Scientist: The target is a RibD C-terminal domain protein from Bacteroidales, possibly just one domain of it. Its sequence is: MATVQILAFITLDGYLAHRTTFPDLWGHPEKYGITRIREDALSRLDPEVSFISLTEWKRGHSGVYLAEATPETLPFTDSLLRFRMADELVLYILPCFQGEGSRLFEGSPDPSTWKLAGTRCFRGDVCRLHYRRVPGG

The starting nanobody, numbered sequentially rather than by an antibody scheme, is: QVQLQESGGGLVQAGGSLRLSCKASGIIFSKYLMTWYRQAPGKERELVALINSRGKSATVDSVKGRFTISRDNVQNTVYLEMNNLKPEDTAVYYCNARINLGRDQYWGQGTQVTVSS

A model of the two together, with the target as the first chain:
């Protein structure tokens, strides 16, 4: 079954990071492994995709569909979490407090368990956490 | 204005091979995710294979190792190479083009593949 992966950039206080924060990351995504994540995907998910269609597209093969969480796509990524359509979280933690903005998890997803599948540190004290959803939990 | 034209279907014996082609016009082909679907009589249309604008591809498990999808951005054509064909592969095969999953899509009219036992 194909994997739905959410990619997000969050501050230490849990907000989706503004593009004015850490311009080197936004200007040079290849240095942070971001370009590879985007290129490894079979397709990006448009926020208007139906979950019926997404279920059909996940069936019967392997590969990655990518949803990037931004303030503009947040209703969609919250829905992916709420309906248990998200299989993986790739979280870039930026080493700052922003104090305001949108939170990735404000949609209050159902309680669930996630397993840490990987971590990596990059320049500028940026850390990436990769989580996979535990079935049933 | 947008046209997807499938060709290469036909009748073949089990274990045989076919190569389907889908030529596109009216789009910037190199920017599109190209997909093959199939529909057997009395069944719903199902995904078979896809290839994105960068050439990354996937095939469904039922045809994995037997079918290969490829594209030629100079000829604006996507291919489905089908080997070791089985009677259950009998269907109308459709070409599909879209930018991303969930965006507007275009369909061809289909080409019949019939695999005799």
């Amino acid at each position: 079954m194909a994997t739905v992966q959410i990619l997000a950039f969050i501050t230490l206080d849990g907000y989706l990071a503004h593009r004015t924060t850490f311009p080197d990351l936004w200007g040079h995504p290849e240095k942070y492994g971001i370009t590879r994540i985007r290129e490894d995907a079979l397709s990006r998910l448009d926020p208007e995709v139906s979950f019926i269609s997404l279920t059909e597209w996940k069936r019967g093969h392997s590969g990655v569909y990518l949803a990037e969480a931004t303030p503009e796509t947040l209703p969609f990524t919250d829905s992916l979490l709420r309906f248990r359509m998200a299989d993986e979280l790739v979280l870039y933690i930026l080493p700052c407090f922003q104090g305001e903005g949108s939170r990735l998890f404000e949609g209050s997803p159902d309680p669930s368990t996630w397993k840490l599948a990987g971590t990596r540190c990059f320049r500028g004290d940026v850390c990436r956490l990769h989580y996979r959803r535990v079935p049933g939990g | 204005q947008v046209q997807l034209q499938e060709s290469g279907g036909g009748l073949v014996q089990a274990g045989g091979s076919l190569r389907l082609s889908c030529k596109a016009s009216g789009i910037i082909f190199s920017k599109y995710l190209m997909t093959w679907y199939r529909q057997a009589p009395g069944k719903e249309r199902e995904l078979v294979a896809l290839i994105n604008s960068r050439g990354k591809s996937a095939t469904v498990d039922s045809v994995k190792g037997r079918f290969t999808i490829s594209r030629d951005n100079v000829q604006n054509t996507v291919y489905l190479e089908m080997n070791n064909l089985k009677p259950e592969d009998t269907a109308v095969y459709y070409c599909n083009a879209r930018i991303n999953l969930g965006r507007d899509q275009y369909w061809g009219q289909g080409t019949q593949v019939t695999v005799s036992s």

Where is the site?

Colleague: It spans target R38 to V49, mostly loop, plus helical W57, loop residues R59 to H61 and strand residue Y65. Structures and outcomes here are computed from a model of the interface, not measured. Each variant is built on and compared with the working design, the best so far, and replaces it only if predicted to bind better.

Scientist: What is the net effect of T59→I + D104→R on the starting binder?

Colleague: A predicted gain in binding, so both are kept. Position 59 in CDR2 only grazes target G60 and H61 either way, and 104 in CDR3 makes no lasting contact. The contacts don't explain the gain.

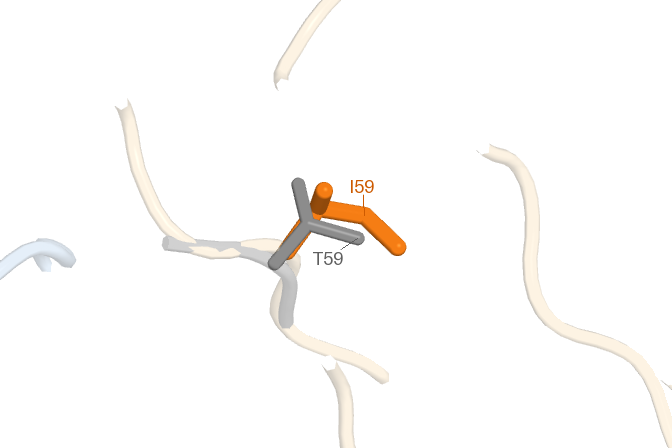
T59→I, with no target residue near enough to draw; close-ups show old side chains gray, new ones orange and target residues blue. Here and below, any dashes link polar atoms that lie close in one sampled model; the text counts only contacts that most of the models share.

Scientist: Would L33→Y + R54→G bind better or worse?

Colleague: Far worse, by prediction, with no reliable pose. L33 in CDR1 lay against target W57, while R54 in CDR2 hydrogen-bonded to the backbone of target R38, E39 and A41. Tyrosine adds bulk and glycine removes a side chain; either could be responsible.

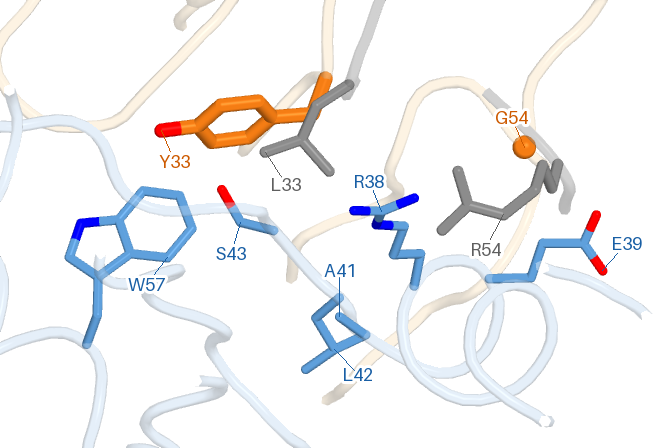
L33→Y + R54→G with target R38, E39, A41 and W57.

Scientist: How would you rate A58→Y + L101→F?

Colleague: Most likely very harmful; the model cannot place the binder confidently. A58 in CDR2 sat against target L42 and H61. L101 in CDR3 nestled among target L45, W57 and Y65, its backbone bonding to S43 and D46. Either new ring may crowd its neighbors.

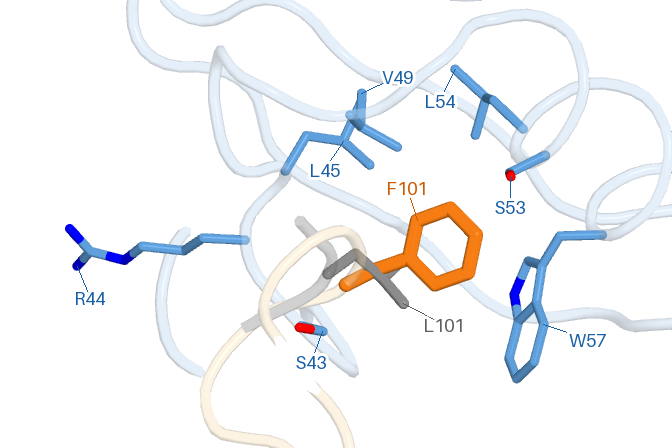
L101→F with target L45, V49 and W57.

Scientist: What is the net effect of N52→H + R54→N?

Colleague: A large predicted loss, with the pose uncertain. N52 in CDR2 hydrogen-bonded to the backbone of target A41 and L42, beside the stretch R54 held. Both replacements are polar, but such bonds also depend on reach and angle.

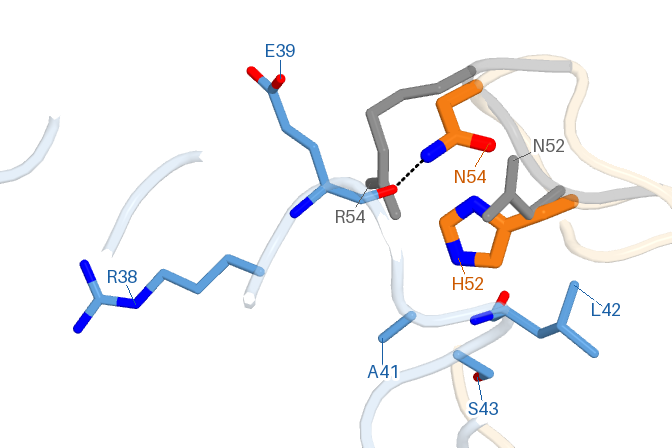
N52→H + R54→N with target R38, E39, A41 and L42.

Scientist: Better or worse with N96→M + R98→I in CDR3?

Colleague: Better, the model predicts, and both join the working design. Methionine reaches target W57, where asparagine had no stable contact, while isoleucine touches it less than arginine did. Nonpolar surroundings plausibly suit that tryptophan, though neither substitution can be credited alone.

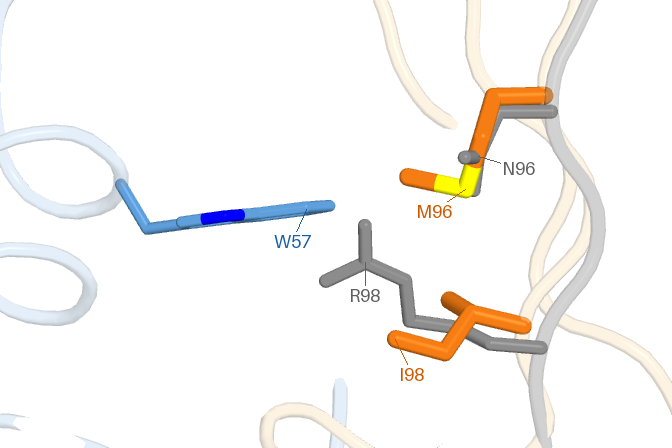
N96→M + R98→I with target W57.

Scientist: Your rating for N52→Y + R103→E?

Colleague: Strongly harmful in the prediction, leaving no trustworthy pose. Tyrosine replaces N52's compact, backbone-bonding amide with a large ring. R103 in CDR3 formed a salt bridge with target D46, which glutamate would be expected to repel.

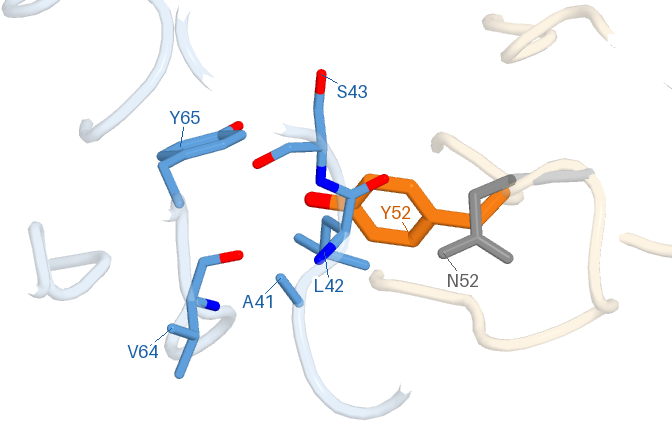
N52→Y laid onto the earlier design's pose, with target A41, L42 and Y65.

Scientist: What does L50→F + I98→P do overall?

Colleague: It brings a large predicted loss and no dependable placement. L50 in CDR2 fitted against target L42 and W57, and I98 brushed W57. Phenylalanine may be too big, or proline may distort CDR3.

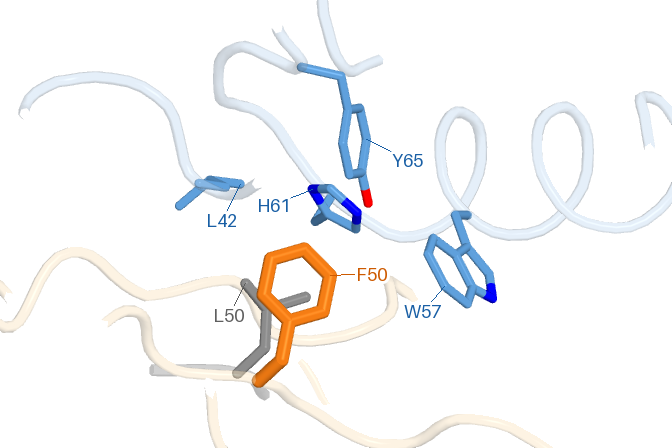
L50→F with target L42, W57, H61 and Y65.

Scientist: Would L33→Q bind better or worse?

Colleague: Far worse, as modelled. Glutamine touches target W57 just as leucine did, so the contacts alone don't explain it. Partly burying a polar amide may be costly here.

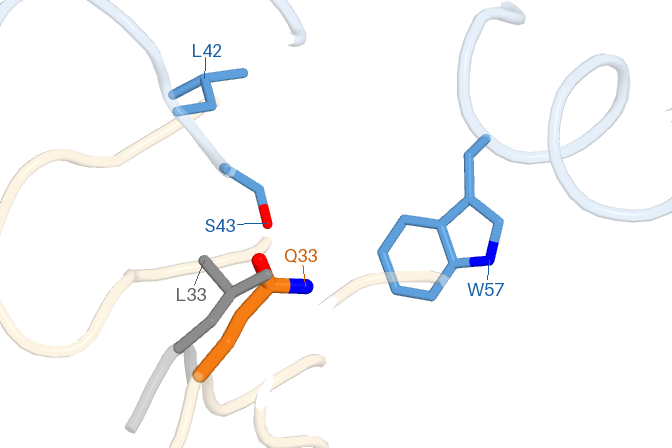
L33→Q with target L42, S43 and W57.

Scientist: How do you rate L50→V + L101→A?

Colleague: Most likely very harmful. Valine loses W57 on the target and only skims L42. Alanine retains backbone bonds to target S43 and D46 but gives up L45 and the bond to R44, and binder N100 also leaves R44. The smaller side chains probably underfill the hydrophobic patch.

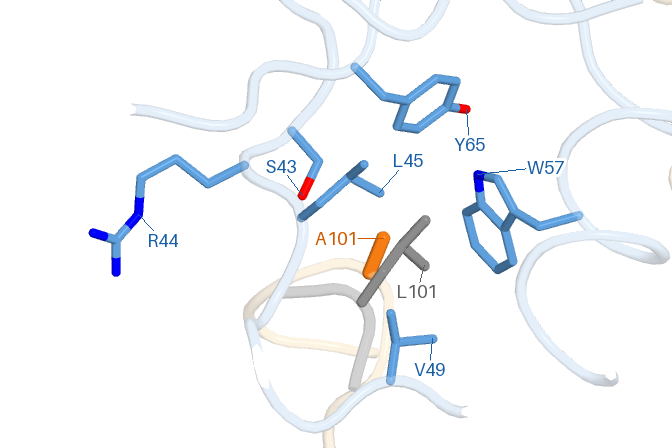
L101→A with target L45, W57 and Y65.

Scientist: And the net effect of N52→H + N100→A?

Colleague: A predicted loss. Histidine rests on target L42 without asparagine's backbone bonds, and binder R54 loses its bonds to target E39 and A41. In CDR3, alanine gives up most of N100's contact with target R44. Binder L47 replaces L33 against target W57, suggesting a shifted fit.

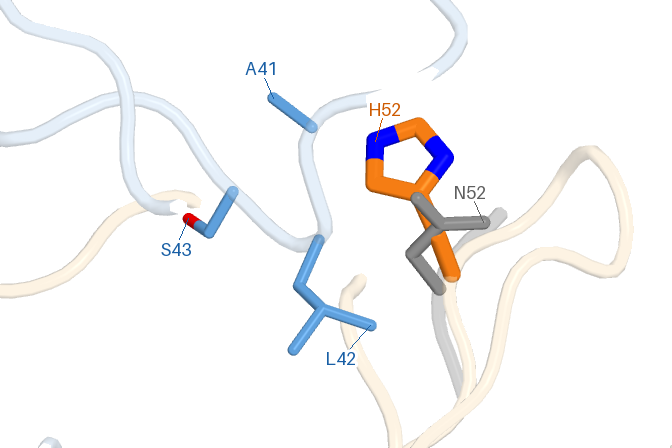
N52→H with target A41, L42 and S43.

Scientist: Is R54→K + L101→F better or worse?

Colleague: Worse, by prediction. Lysine keeps the charge but none of arginine's steady contacts. Phenylalanine still meets target L45, W57 and Y65, yet the backbone bond to R44 goes, and binder L33, T35 and L50 all leave target W57. The ring may be wedging the surfaces apart.

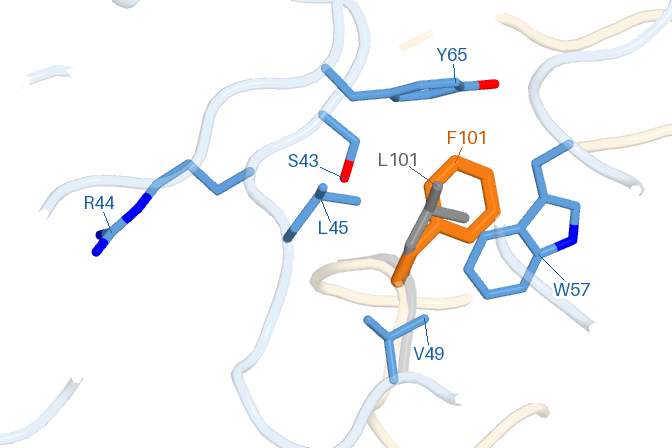
L101→F with target R44, L45, W57 and Y65.

Scientist: How would you rate L101→Y?

Colleague: Very harmful, the model suggests. Tyrosine still touches target L45, W57 and Y65, but the backbone bonds to S43, R44 and D46 all disappear, as does binder T35's contact with target W57. The larger side chain probably pushes CDR3 out of bonding position.

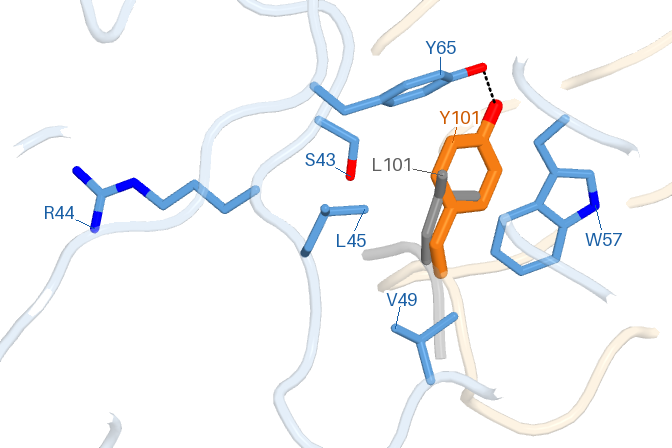
L101→Y with target S43, R44, L45, W57 and Y65.

Scientist: What is the net effect of L33→I?

Colleague: A predicted gain, and it is carried forward. Position 33 moves from target W57 to S43, while binder I98 settles against W57. Binder L101 trades target Y65 for V49 and L54. Isoleucine is the same size as leucine but branches nearer the backbone, so shape probably makes the difference.

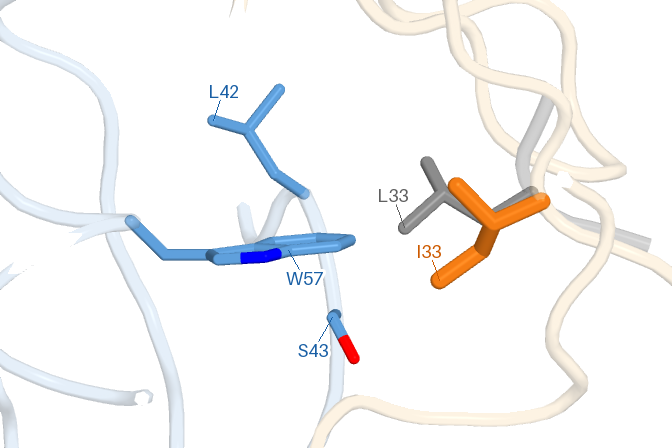
L33→I with target L42, S43 and W57.

Scientist: Better or worse with G102→E?

Colleague: Far worse, as computed. This CDR3 glycine lay lightly beside target D46, E48 and V49. Glutamate presses on E48 and V49, while binder L101 loses its backbone bonds and N100 loses target R44. Added bulk, lost flexibility or repulsion from the two target acids could be responsible.

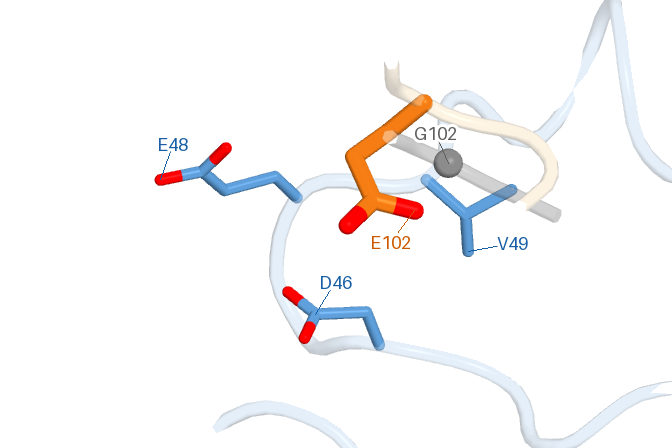
G102→E with target D46, E48 and V49.

Scientist: Your rating for S57→F + L101→I?

Colleague: Beneficial, most likely, so both enter the working design. Binder position 57 in CDR2 only brushes target L42 either way. Isoleucine preserves the backbone bonds and exchanges target V49 and L54 for S43 and Y65. In the binder's framework, L47 gains contact with target W57 while Y37 loses its hydrogen bond to it. The contacts point toward isoleucine, but its effect isn't isolated.

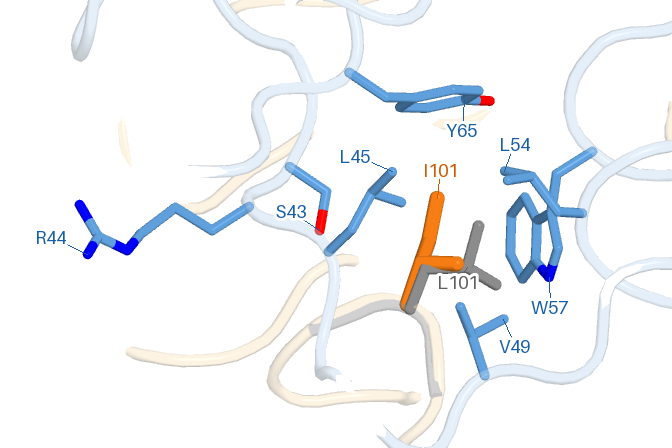
L101→I with target S43, L45, V49, L54, W57 and Y65.

Scientist: What is the net result of L50→W + I101→M?

Colleague: A large predicted loss, with no convincing pose. Tryptophan may overfill leucine's space beside target L42 and W57, and flexible methionine may fit less snugly than isoleucine against target L45 and Y65.

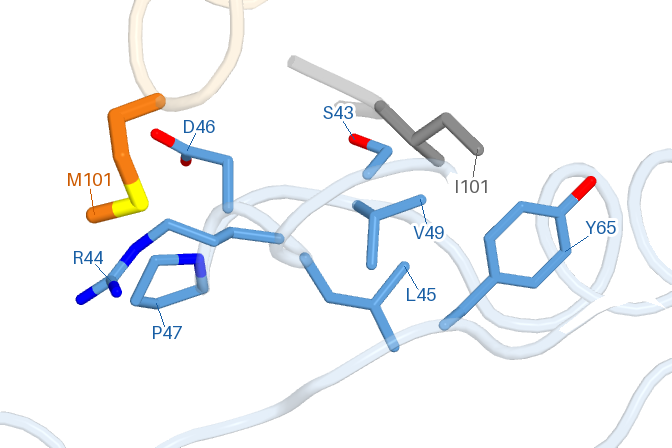
I101→M laid onto the earlier design's pose, with target S43, L45, D46 and Y65.

Scientist: Would M96→N + I101→F bind better or worse?

Colleague: Far worse, in the model. Asparagine loses target W57, and phenylalanine loses target L45 despite keeping the backbone bonds. Binder T35, L47 and L50 also leave W57, though Y37 regains its bond. The hydrophobic cluster seems to loosen.

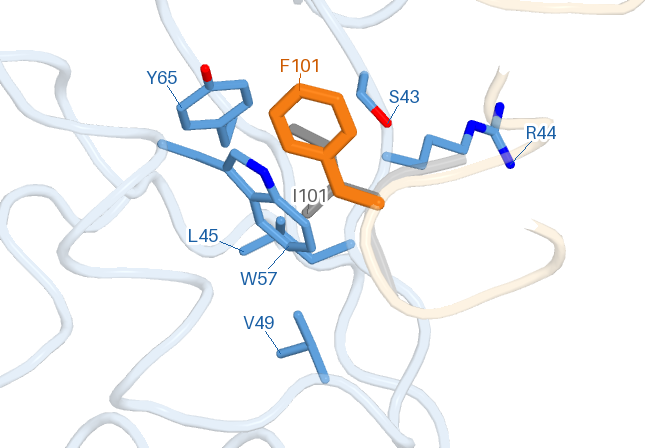
I101→F with target S43, L45, W57 and Y65.

Scientist: How would you rate R54→N + N100→T?

Colleague: Neutral, most likely, so the working design stays. Asparagine loses arginine's bonds to target R38, E39 and A41, threonine only grazes target R44, and binder L47 leaves target W57. The contacts don't explain why this costs so little, but R54 appears dispensable in this setting.

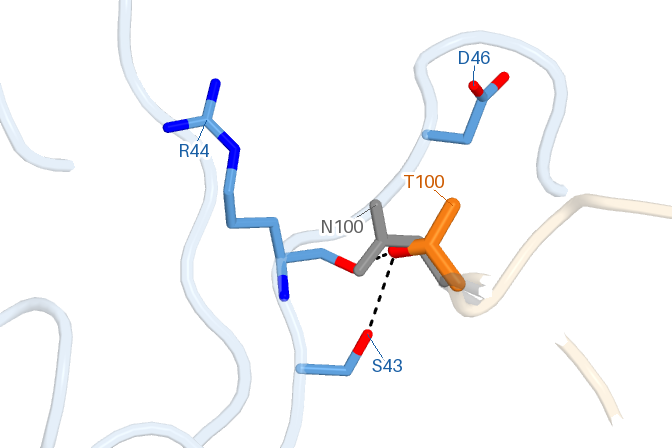
N100→T with target S43, R44 and D46.

Scientist: Which design is best overall?

Colleague: The one carrying L33→I + S57→F + T59→I + N96→M + R98→I + L101→I + D104→R. It is predicted to bind far better than the start, with a confidently modelled interface: QVQLQESGGGLVQAGGSLRLSCKASGIIFSKYIMTWYRQAPGKERELVALINSRGKFAIVDSVKGRFTISRDNVQNTVYLEMNNLKPEDTAVYYCMAIINIGRRQYWGQGTQVTVSS

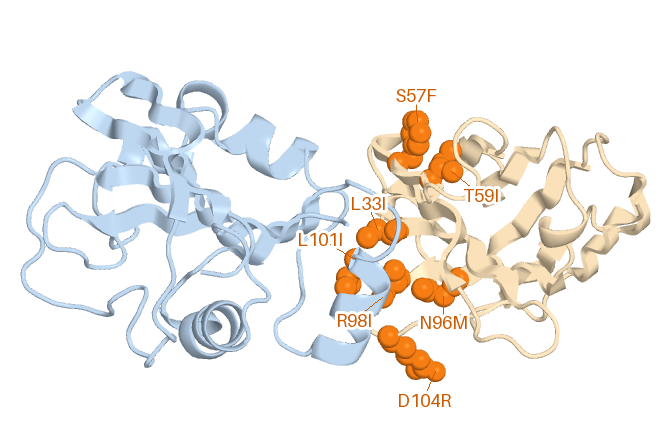
The final complex, with target pale blue, binder pale orange and side chains that differ from the start as orange spheres.

Scientist: So what does this target want from a binder?

Colleague: The predictions favor a close, largely nonpolar fit around target W57, supplied by binder T35, L47, L50, M96 and I98, with isoleucine at 33 against target S43. Binder position 101 suits leucine or isoleucine, filling the space by target L45, W57 and Y65 while its backbone bonds to S43 and D46.

Around that core, they favor binder N52 bonding to the target's A41 and L42 backbone, a small residue at 58, glycine at 102, and R103 pairing with target D46. Binder R54 makes several bonds but seems less necessary, and the roles of F57, I59 and R104 remain unclear.

They argue against glutamine at 33, tyrosine at 101 and glutamate at 102, each unfavorable on its own. On weaker evidence from paired substitutions, they also disfavor rings at binder positions 33, 50, 52 and 58, phenylalanine at 101, shrinking 50 and 101, and a negative charge at 103.